# Side-chain replacements in a minibinder against a bacterial C4-type zinc ribbon domain-containing protein

The target is a C4-type zinc ribbon domain-containing protein from Bacteria.

Target sequence: MVEGESDERKKSREEVEIINEIKQIDELLSRFERILEELSENGLPEEEVEMILQELRDISSGKENLVTRIRRQIRNLYERFYERYRESAITTINADGFCQACFVRATPRQVADIKTGRKLVFCESCGRILIWRGEDNEKD

Starting binder sequence: SRVLRDLAESLLRVVEQPPDDGTASRILDAYRAARPRAGGFSIRLFRMFADVLAAYLRYRRTRGTPEELREDVRRYLERRLQ

The two are predicted to dock like this:
């Protein structure tokens, strides 16, 4: 009995889920980078700084495990964008379908694919991976 | 969900004590104690830890009162568990 998905569609959904997790980690890493800047400016004890640095290493390792699970072409694109844009390497659309990095509107088909998590969608203007933040982000 | 609630309670206990040079370490320790119980990396646990640590650093930078820190963290944690 087929559940209505091909192997390729299952892979695409899995990749969208992985990309969402990577984005969440990137945002948290960016937050920690700001915390480190505050620690550096405020002279916190070296032991506290080292503990935080170790957490950053652990989190980065966890992210790298996720990154190896996406297709090589997508991984290479993500890594290149991350070097340039950091946490905005993956970006979102708003409810009206606008890319939140470059503010160009995605097509209605792209919006439907993004909101359902059916497949990876890239902004036609800036090339970033687009995700939907809907109800999951409201729980923050 | 039980692990997240336990982390929240642990973090609240940390900020209910008078803050000192060890407060950031105790916040980190609460998170590290919770990680194994989640069976691996958990975005929700990590976000809660990061947000509480950020609140403590803001308190230290702005020279707030311990009660302000406690109330800010309590309000945040209640929101996250709702």
């Amino acid at each position: 009995m087929v559940e209505g998905e091909s192997d390729e569609r299952k892979k695409s959904r899995e990749e969208v889920e992985i990309i969402n997790e990577i984005k969440q980690i990137d945002e948290l890493l960016s937050r920690f980078e700001r915390i480190l800047e505050e620690l550096s400016e405020n002279g916190l004890p070296e032991e506290e700084v080292e503990m935080i640095l170790q957490e950053l290493r652990d989190i980065s390792s966890g992210k790298e495990n996720l990154v190896t699970r996406i297709r090589r072409q997508i991984r290479n694109l993500y890594e290149r964008f991350y070097e340039r844009y950091r946490e905005s390497a993956i970006t979102t659309i708003n409810a009206d379908g606008f890319c939140q990095a470059c503010f160009v509107r995605a097509t209605p088909r792209q919006v439907a694919d993004i909101k359902t998590g059916r497949k990876l969608v890239f902004c036609e203007s800036c090339g970033r991976i687009l995700i939907w933040r809907g109800e999951d982000n409201e729980k923050d | 969900s039980r692990v997240l609630r336990d982390l929240a309670e642990s973090l609240l206990r940390v900020v209910e004590q008078p803050p000192d040079d060890g407060t950031a370490s105790r916040i980190l320790d609460a998170y590290r104690a919770a990680r194994p119980r989640a069976g691996g990396f958990s975005i929700r646990l990590f976000r809660m830890f990061a947000d509480v640590l950020a609140a403590y650093l803001r308190y230290r930078r702005t020279r707030g009162t311990p009660e302000e820190l406690r109330e800010d963290v309590r309000r945040y944690l209640e929101r996250r568990l709702q």

All structures and changes in binding described here are computed predictions, with no measurement behind them.

## 1. R35E

Glutamate replaces Arg35 in a binder loop, reversing its charge. The starting design cannot be placed reliably on the target, so the arginine's partners are unknown. The replacement is predicted to weaken binding and is not kept. The variant's placement is also uncertain, leaving no contacts to explain the result.

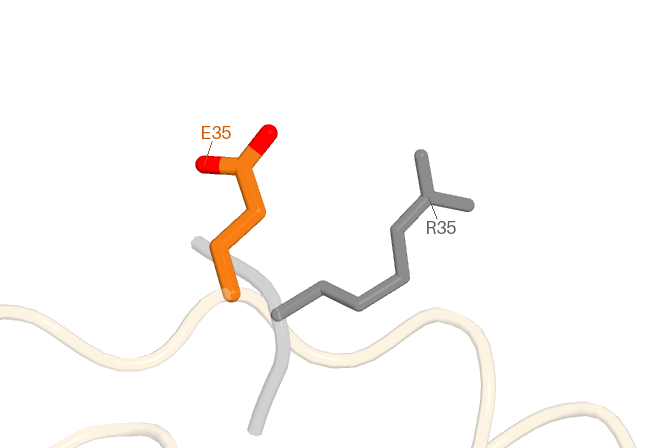
R35E, with the old binder laid onto the new pose, the old side chain gray and the new one orange; target residues, blue in these close-ups, are too distant to appear. Each close-up shows one of several predicted models, with close polar atoms joined by dashes; the text follows the consensus of the predictions, so the two can differ.

## 2. R35S

The same loop arginine becomes serine, which is small, polar and neutral. This variant is inferior to the starting design by the score and is set aside. No dependable pose emerges, but the result suggests that an added negative charge is not the only way to lose ground here.

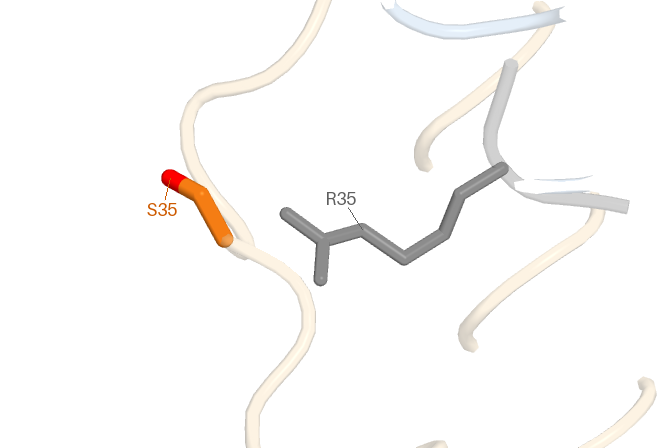
R35S, with the old binder laid onto the new pose and no target residue near enough to draw.

## 3. R32P

Proline replaces Arg32 in the binder's second helix, another residue whose contacts cannot be assigned. The change is expected to hurt, so arginine stays. The complex remains poorly defined, although proline lacks the backbone amide hydrogen that a helix uses for hydrogen bonding and may disturb the binder's own fold.

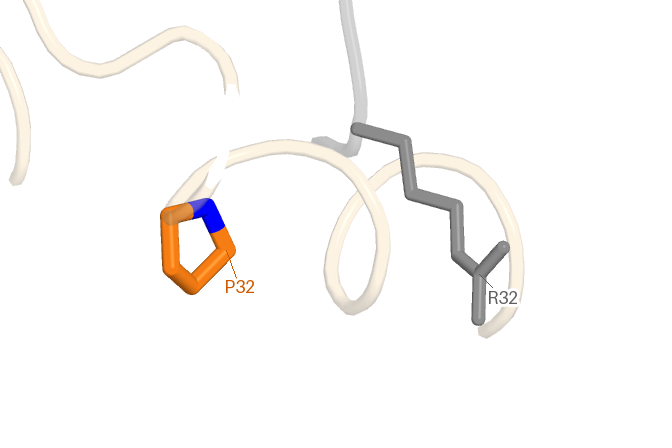
R32P, with the old binder superimposed on the new pose and no target residue in range.

## 4. L28I

Binder Leu28, also in the second helix and without established partners, becomes isoleucine. Predicted binding is essentially unchanged, and the starting design is retained. Moving the branch point toward the backbone preserves size and hydrophobicity, and it leaves the binder's position on the target unresolved.

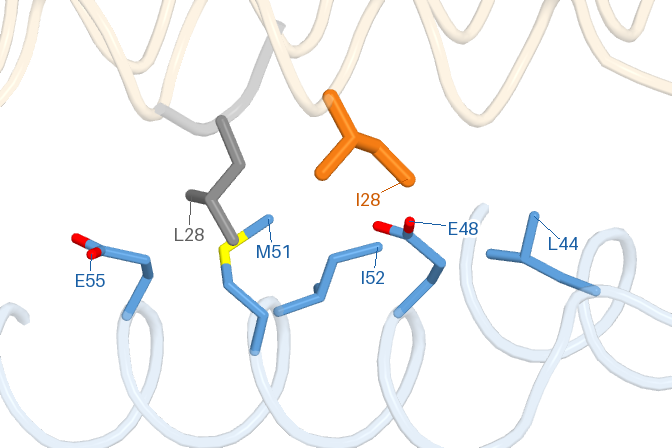
L28I, shown with target Leu44, Glu48, Met51, Ile52 and Glu55.

## 5. D51W

In the binder's third helix, Asp51, whose contacts are likewise undetermined, gives way to tryptophan. This is expected to reduce affinity and is not carried forward. Either the lost charge or the bulky ring could be responsible, and the modelled complex is too uncertain to distinguish them.

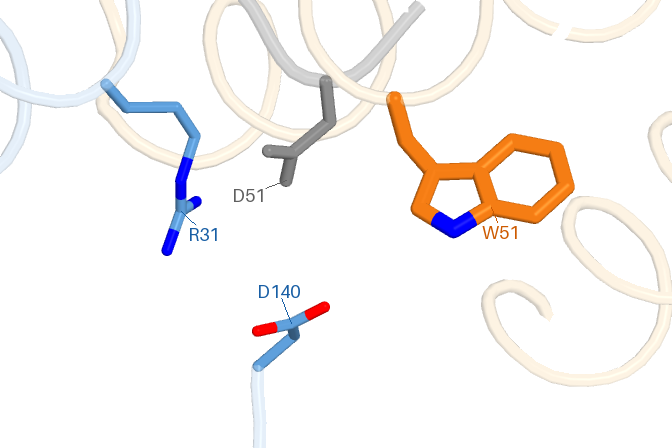
D51W, shown with target Arg31 and Asp140.

## 6. R35N

Asparagine puts a short, neutral amide in place of binder Arg35, still without known partners. The variant is inferior by the score and is dropped. It too lacks a reliable pose. Since glutamate, serine and asparagine all fall short, arginine's reach or positive charge probably matters in this loop.

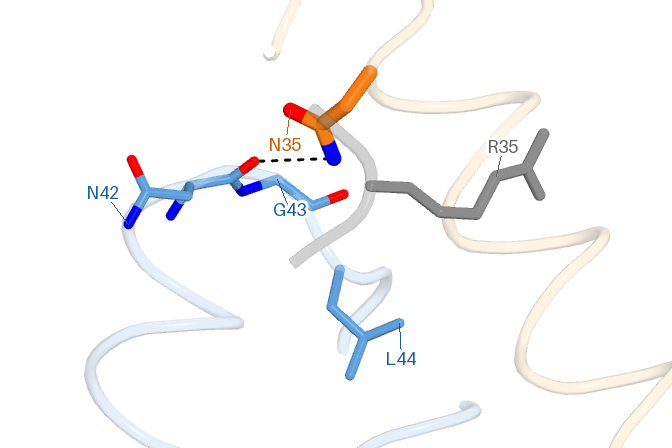
R35N, with the old binder laid onto the new pose, beside target Asn42, Gly43 and Leu44.

## 7. R32N

Asparagine now replaces binder Arg32, for which no contacts are established. Weaker binding is predicted, and the starting sequence remains the best design so far. There is no trustworthy interface to interpret. Asparagine and proline both remove a positive charge and suit a helix less well than arginine, so either effect could contribute.

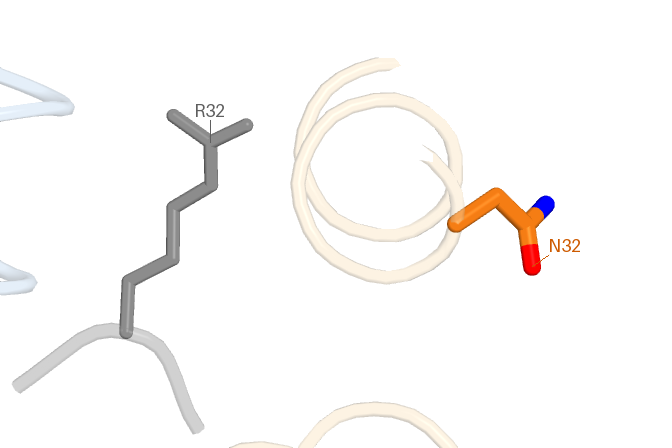
R32N, with the old binder superimposed on the new pose and no target residue close enough to show.

## 8. F46L

Phe46, in the binder's third helix and with no assignable contacts, becomes leucine. The replacement is predicted to strengthen binding and is carried forward. The binder now adopts a well-defined pose, with Leu46 resting against target Leu28 and Ile59. Leucine keeps the hydrophobic character that these partners call for, and probably fits between them more easily than a larger, rigid ring.

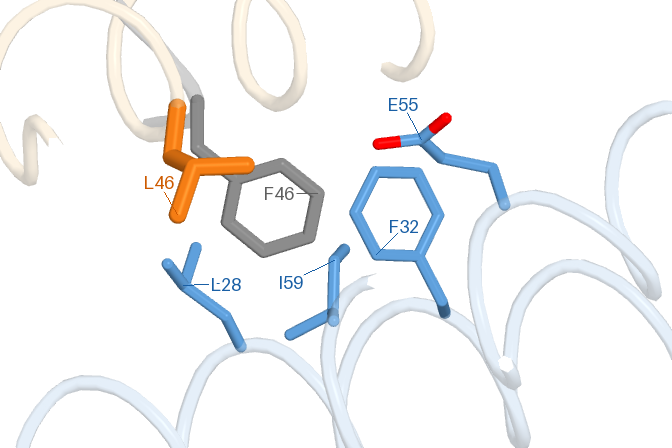
F46L, shown with target Leu28, Phe32, Glu55 and Ile59.

## 9. I43T

Threonine replaces binder Ile43, which lies a helical turn from Leu46 and contacts target Gln24 and Ile25. Relative to the F46L design, this is expected to hurt, and isoleucine is retained. The pose becomes uncertain again. Threonine is branched like isoleucine but smaller and more polar, which suggests that this site needs the larger nonpolar surface.

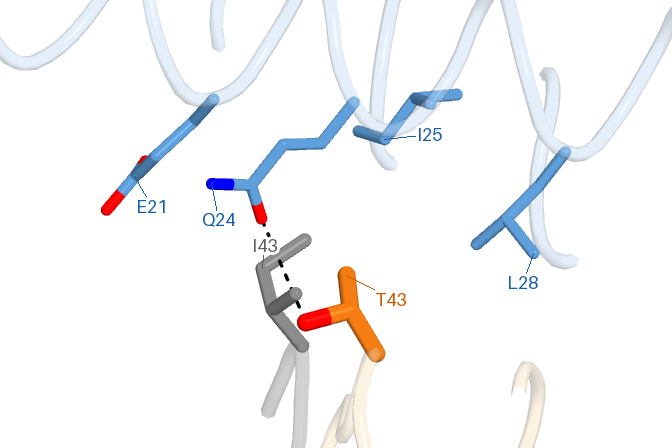
I43T, shown with target Glu21, Gln24, Ile25 and Leu28.

## 10. R60N

Farther along the third helix, binder Arg60 lies against Leu44 in a target loop. Replacing it with asparagine is expected to enhance affinity greatly, making F46L+R60N the best design so far.

Asn60 only grazes target Asn42. Elsewhere, binder Phe41 gains contact with target Ile59, while binder Arg80 approaches the similarly charged target Arg31. Because the asparagine does so little directly, the benefit more likely comes from removing a long, charged side chain beside a hydrophobic residue, perhaps letting the binder settle better.

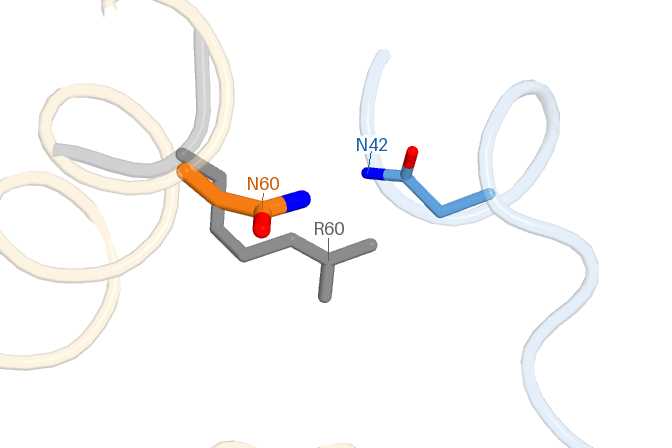
R60N, shown with target Asn42.

## 11. L57P

Binder Leu57 sits in the third helix against target Ile35, Glu38 and Leu39, and is changed to proline. The variant is far inferior by the score and is discarded. The binder can no longer be positioned with confidence. Proline probably distorts the helix that also presents Ile43 and Leu46, spreading the damage beyond a single side chain.

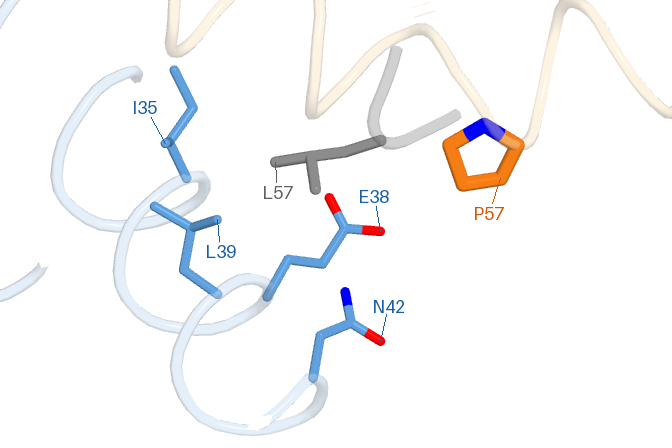
L57P, with the variant laid onto the earlier design's pose, beside target Ile35, Glu38, Leu39 and Asn42.

## 12. F41P

Proline replaces Phe41, a binder loop residue touching target Ile25 and Ile59. Binding is predicted to strengthen markedly, and F41P+F46L+R60N becomes the best design so far.

Pro41 lies against target Glu55, Asp58 and Ile59. Binder Arg47 loses its hydrogen bond to target Gln24, and binder Arg80 moves away from target Arg31. In a loop, proline's restricted backbone may hold a shape suited to the target. Relief of the repulsion between the arginines could contribute, although that pairing arose in a strongly favored variant.

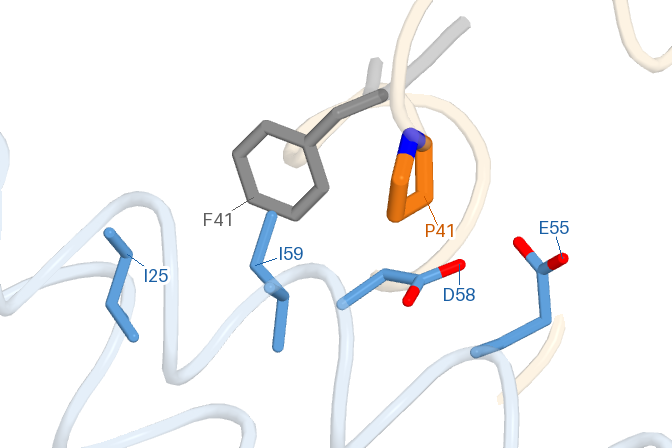
F41P, shown with target Ile25, Glu55, Asp58 and Ile59.

## 13. L57A

Binder Leu57, now contacting target Glu38 and Leu39, is shortened to alanine. The change is expected neither to help nor to hurt appreciably, and leucine stays. Ala57 still touches target Leu39. Binder Leu53 also reaches that residue, binder Ala50 meets target Arg31, and binder Arg47 regains its hydrogen bond to target Gln24. These adjustments may offset the lost bulk. The tolerance of helix-friendly alanine supports a backbone explanation for L57P.

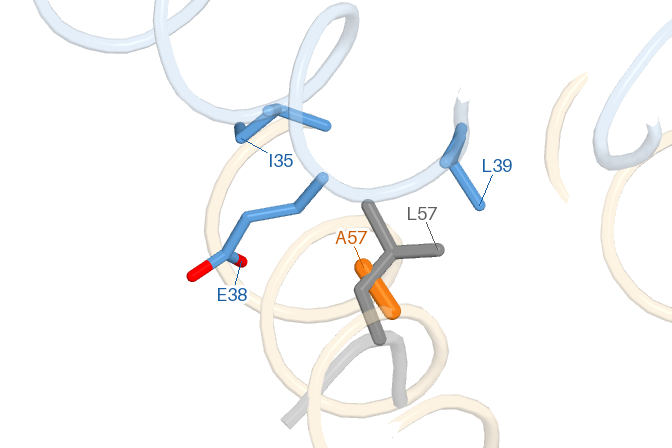
L57A, shown with target Ile35, Glu38 and Leu39.

## 14. L57Y

Tyrosine takes the place of the same leucine next to target Glu38 and Leu39. It is expected to reduce affinity and is not adopted.

Tyr57 contacts target Glu38 and Asn42 but no longer Leu39. Binder Leu28 gains target Leu44 and Ile52, and binder Arg32 forms a salt bridge with target Glu48. However, binder Ser25 loses its hydrogen bond to that glutamate, and binder Tyr31 and Ala54 lose their packing against target Glu55 and Ile35, respectively. The ring may be too large to sit here without shifting the wider interface.

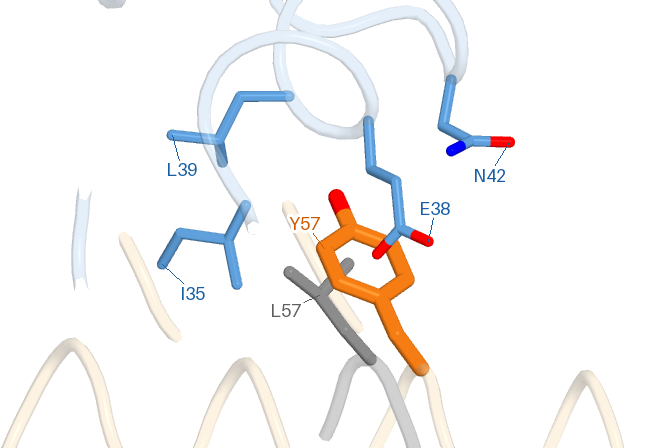
L57Y, shown with target Ile35, Glu38, Leu39 and Asn42.

## 15. A50L

Ala50, in the binder's third helix, touches target Phe32 and is enlarged to leucine. This is predicted to weaken binding severely, so alanine is kept.

Leu50 contacts target Arg31, Phe32 and Ile35, while binder Ala54 loses touch with that isoleucine. Binder Leu28 gains target Ile52, binder Arg47 hydrogen-bonds to target Gln24, and binder Arg80 again nears target Arg31. Despite its additional partners, leucine probably acts as a wedge where a methyl group lets the helices approach closely.

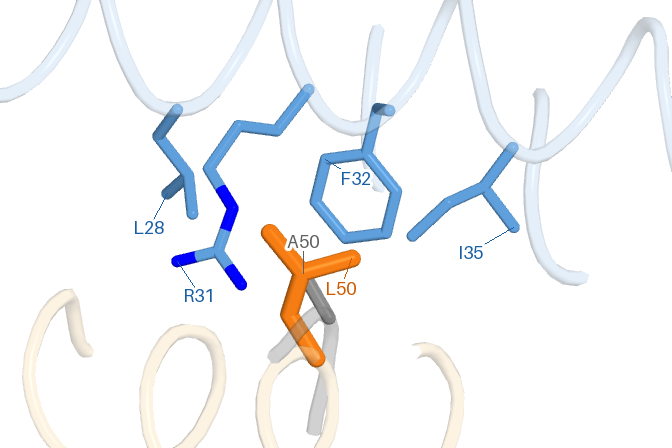
A50L, shown with target Leu28, Arg31, Phe32 and Ile35.

## 16. R44A

Alanine replaces binder Arg44, a third-helix residue with no persistent target partner. The variant is about level by the score and is not taken forward. Ala44 makes no lasting contact either, consistent with a position that contributes little to the interface. Binder Arg47 recovers its hydrogen bond to target Gln24 and binder Arg80 approaches target Arg31, with no evident net effect.

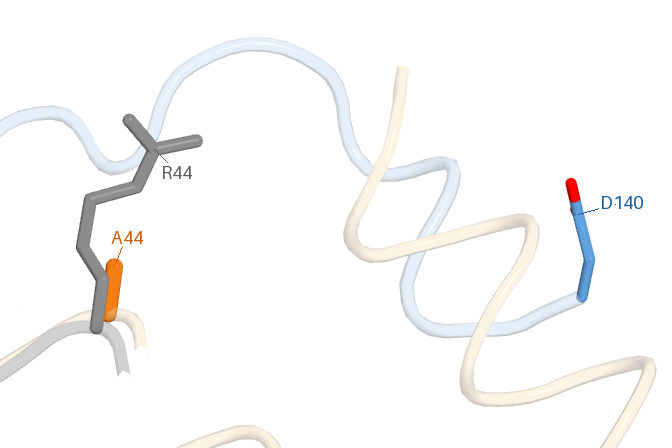
R44A, shown with target Asp140.

## 17. D51E

Binder Asp51, which forms a salt bridge with target Arg31, is lengthened to glutamate. Expected affinity stays about the same, and aspartate is retained. Glu51 preserves the bridge, and binder Arg47 again hydrogen-bonds to target Gln24. Together with D51W, tested in the starting sequence, this suggests that the negative charge matters more than its exact reach.

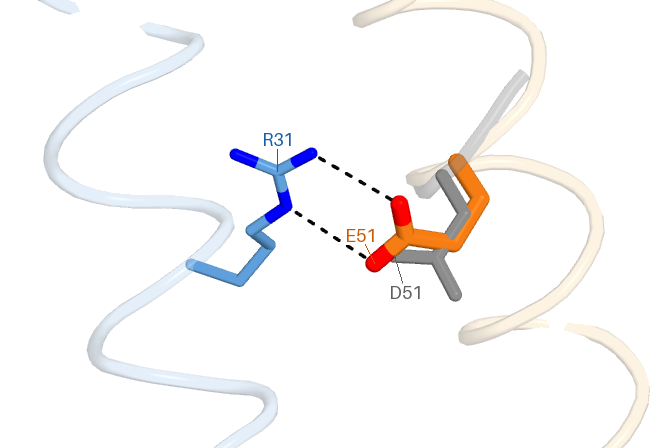
D51E, shown with target Arg31.

## 18. L28I

Isoleucine again replaces binder Leu28, which in the best design so far rests against target Glu48. Little change in binding is predicted, so leucine remains. Ile28 touches target Leu44, Glu48 and Ile52. Binder Arg32 gains a salt bridge to target Glu47, and binder Arg47 and Arg80 meet target Asp140, while binder Arg35 loses its packing against target Glu55. The two isomers appear to support different but similarly favorable arrangements.

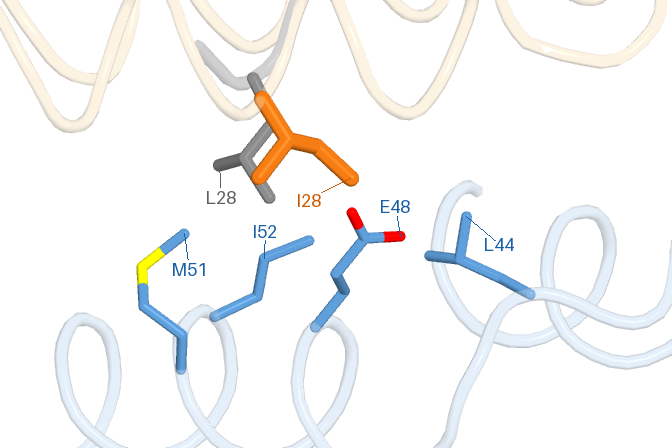
L28I, shown with target Leu44, Glu48, Met51 and Ile52.

## The final design and what the target favors

The best design overall is F41P+F46L+R60N. It is far superior to the start by the score, and its interface is predicted with confidence.

Final binder sequence: SRVLRDLAESLLRVVEQPPDDGTASRILDAYRAARPRAGGPSIRLLRMFADVLAAYLRYNRTRGTPEELREDVRRYLERRLQ

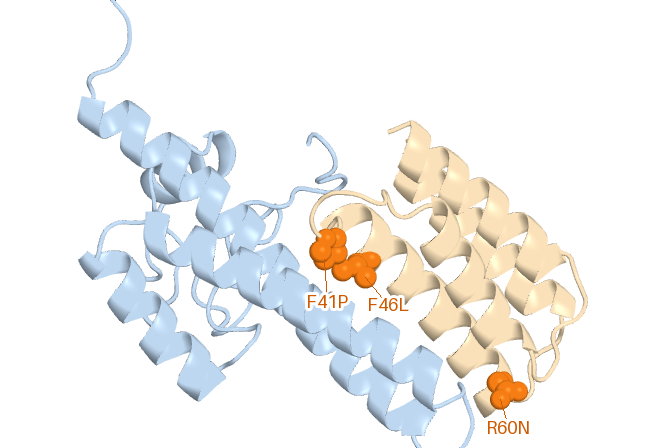
The whole final complex, with the target pale blue, the binder pale orange and the side chains changed by F41P+F46L+R60N as orange spheres.

The predictions favor an intact third helix with a hydrophobic face of carefully matched size. Binder Ile43 meets target Glu21, Gln24 and Ile25, and binder Leu46 fits against target Leu28, Phe32 and Ile59. Binder Phe49 and Ala50 share target Phe32, binder Leu53 and Ala54 cover target Ile35, and binder Leu57 reaches target Glu38 and Leu39. On this face, isoleucine is favored at 43, leucine at 46, a small residue at 50, and leucine or alanine at 57. Salt bridges flank it, joining binder Arg61 to target Glu38 and either acidic residue at binder position 51 to target Arg31.

The second helix and the following loop face a largely acidic part of the target. Binder Ser25 and Tyr31 hydrogen-bond to target Glu48 and Glu55, respectively, although neither is tested by replacement. Arginine is preferred at binder position 35, where it forms a salt bridge with target Glu55, and at 32, where it lies against target Met51. The largest predicted gains come from proline at binder loop position 41 and a short, neutral asparagine at 60.

The predictions disfavor proline at the binder's helical positions 32 and 57, the aromatic residues tried at 46, 51 and 57, added bulk at 50, and a smaller, polar residue at 43. Additional contacts alone are a poor guide, since modelled binding appears to depend more on side chains that let the helices sit closely together.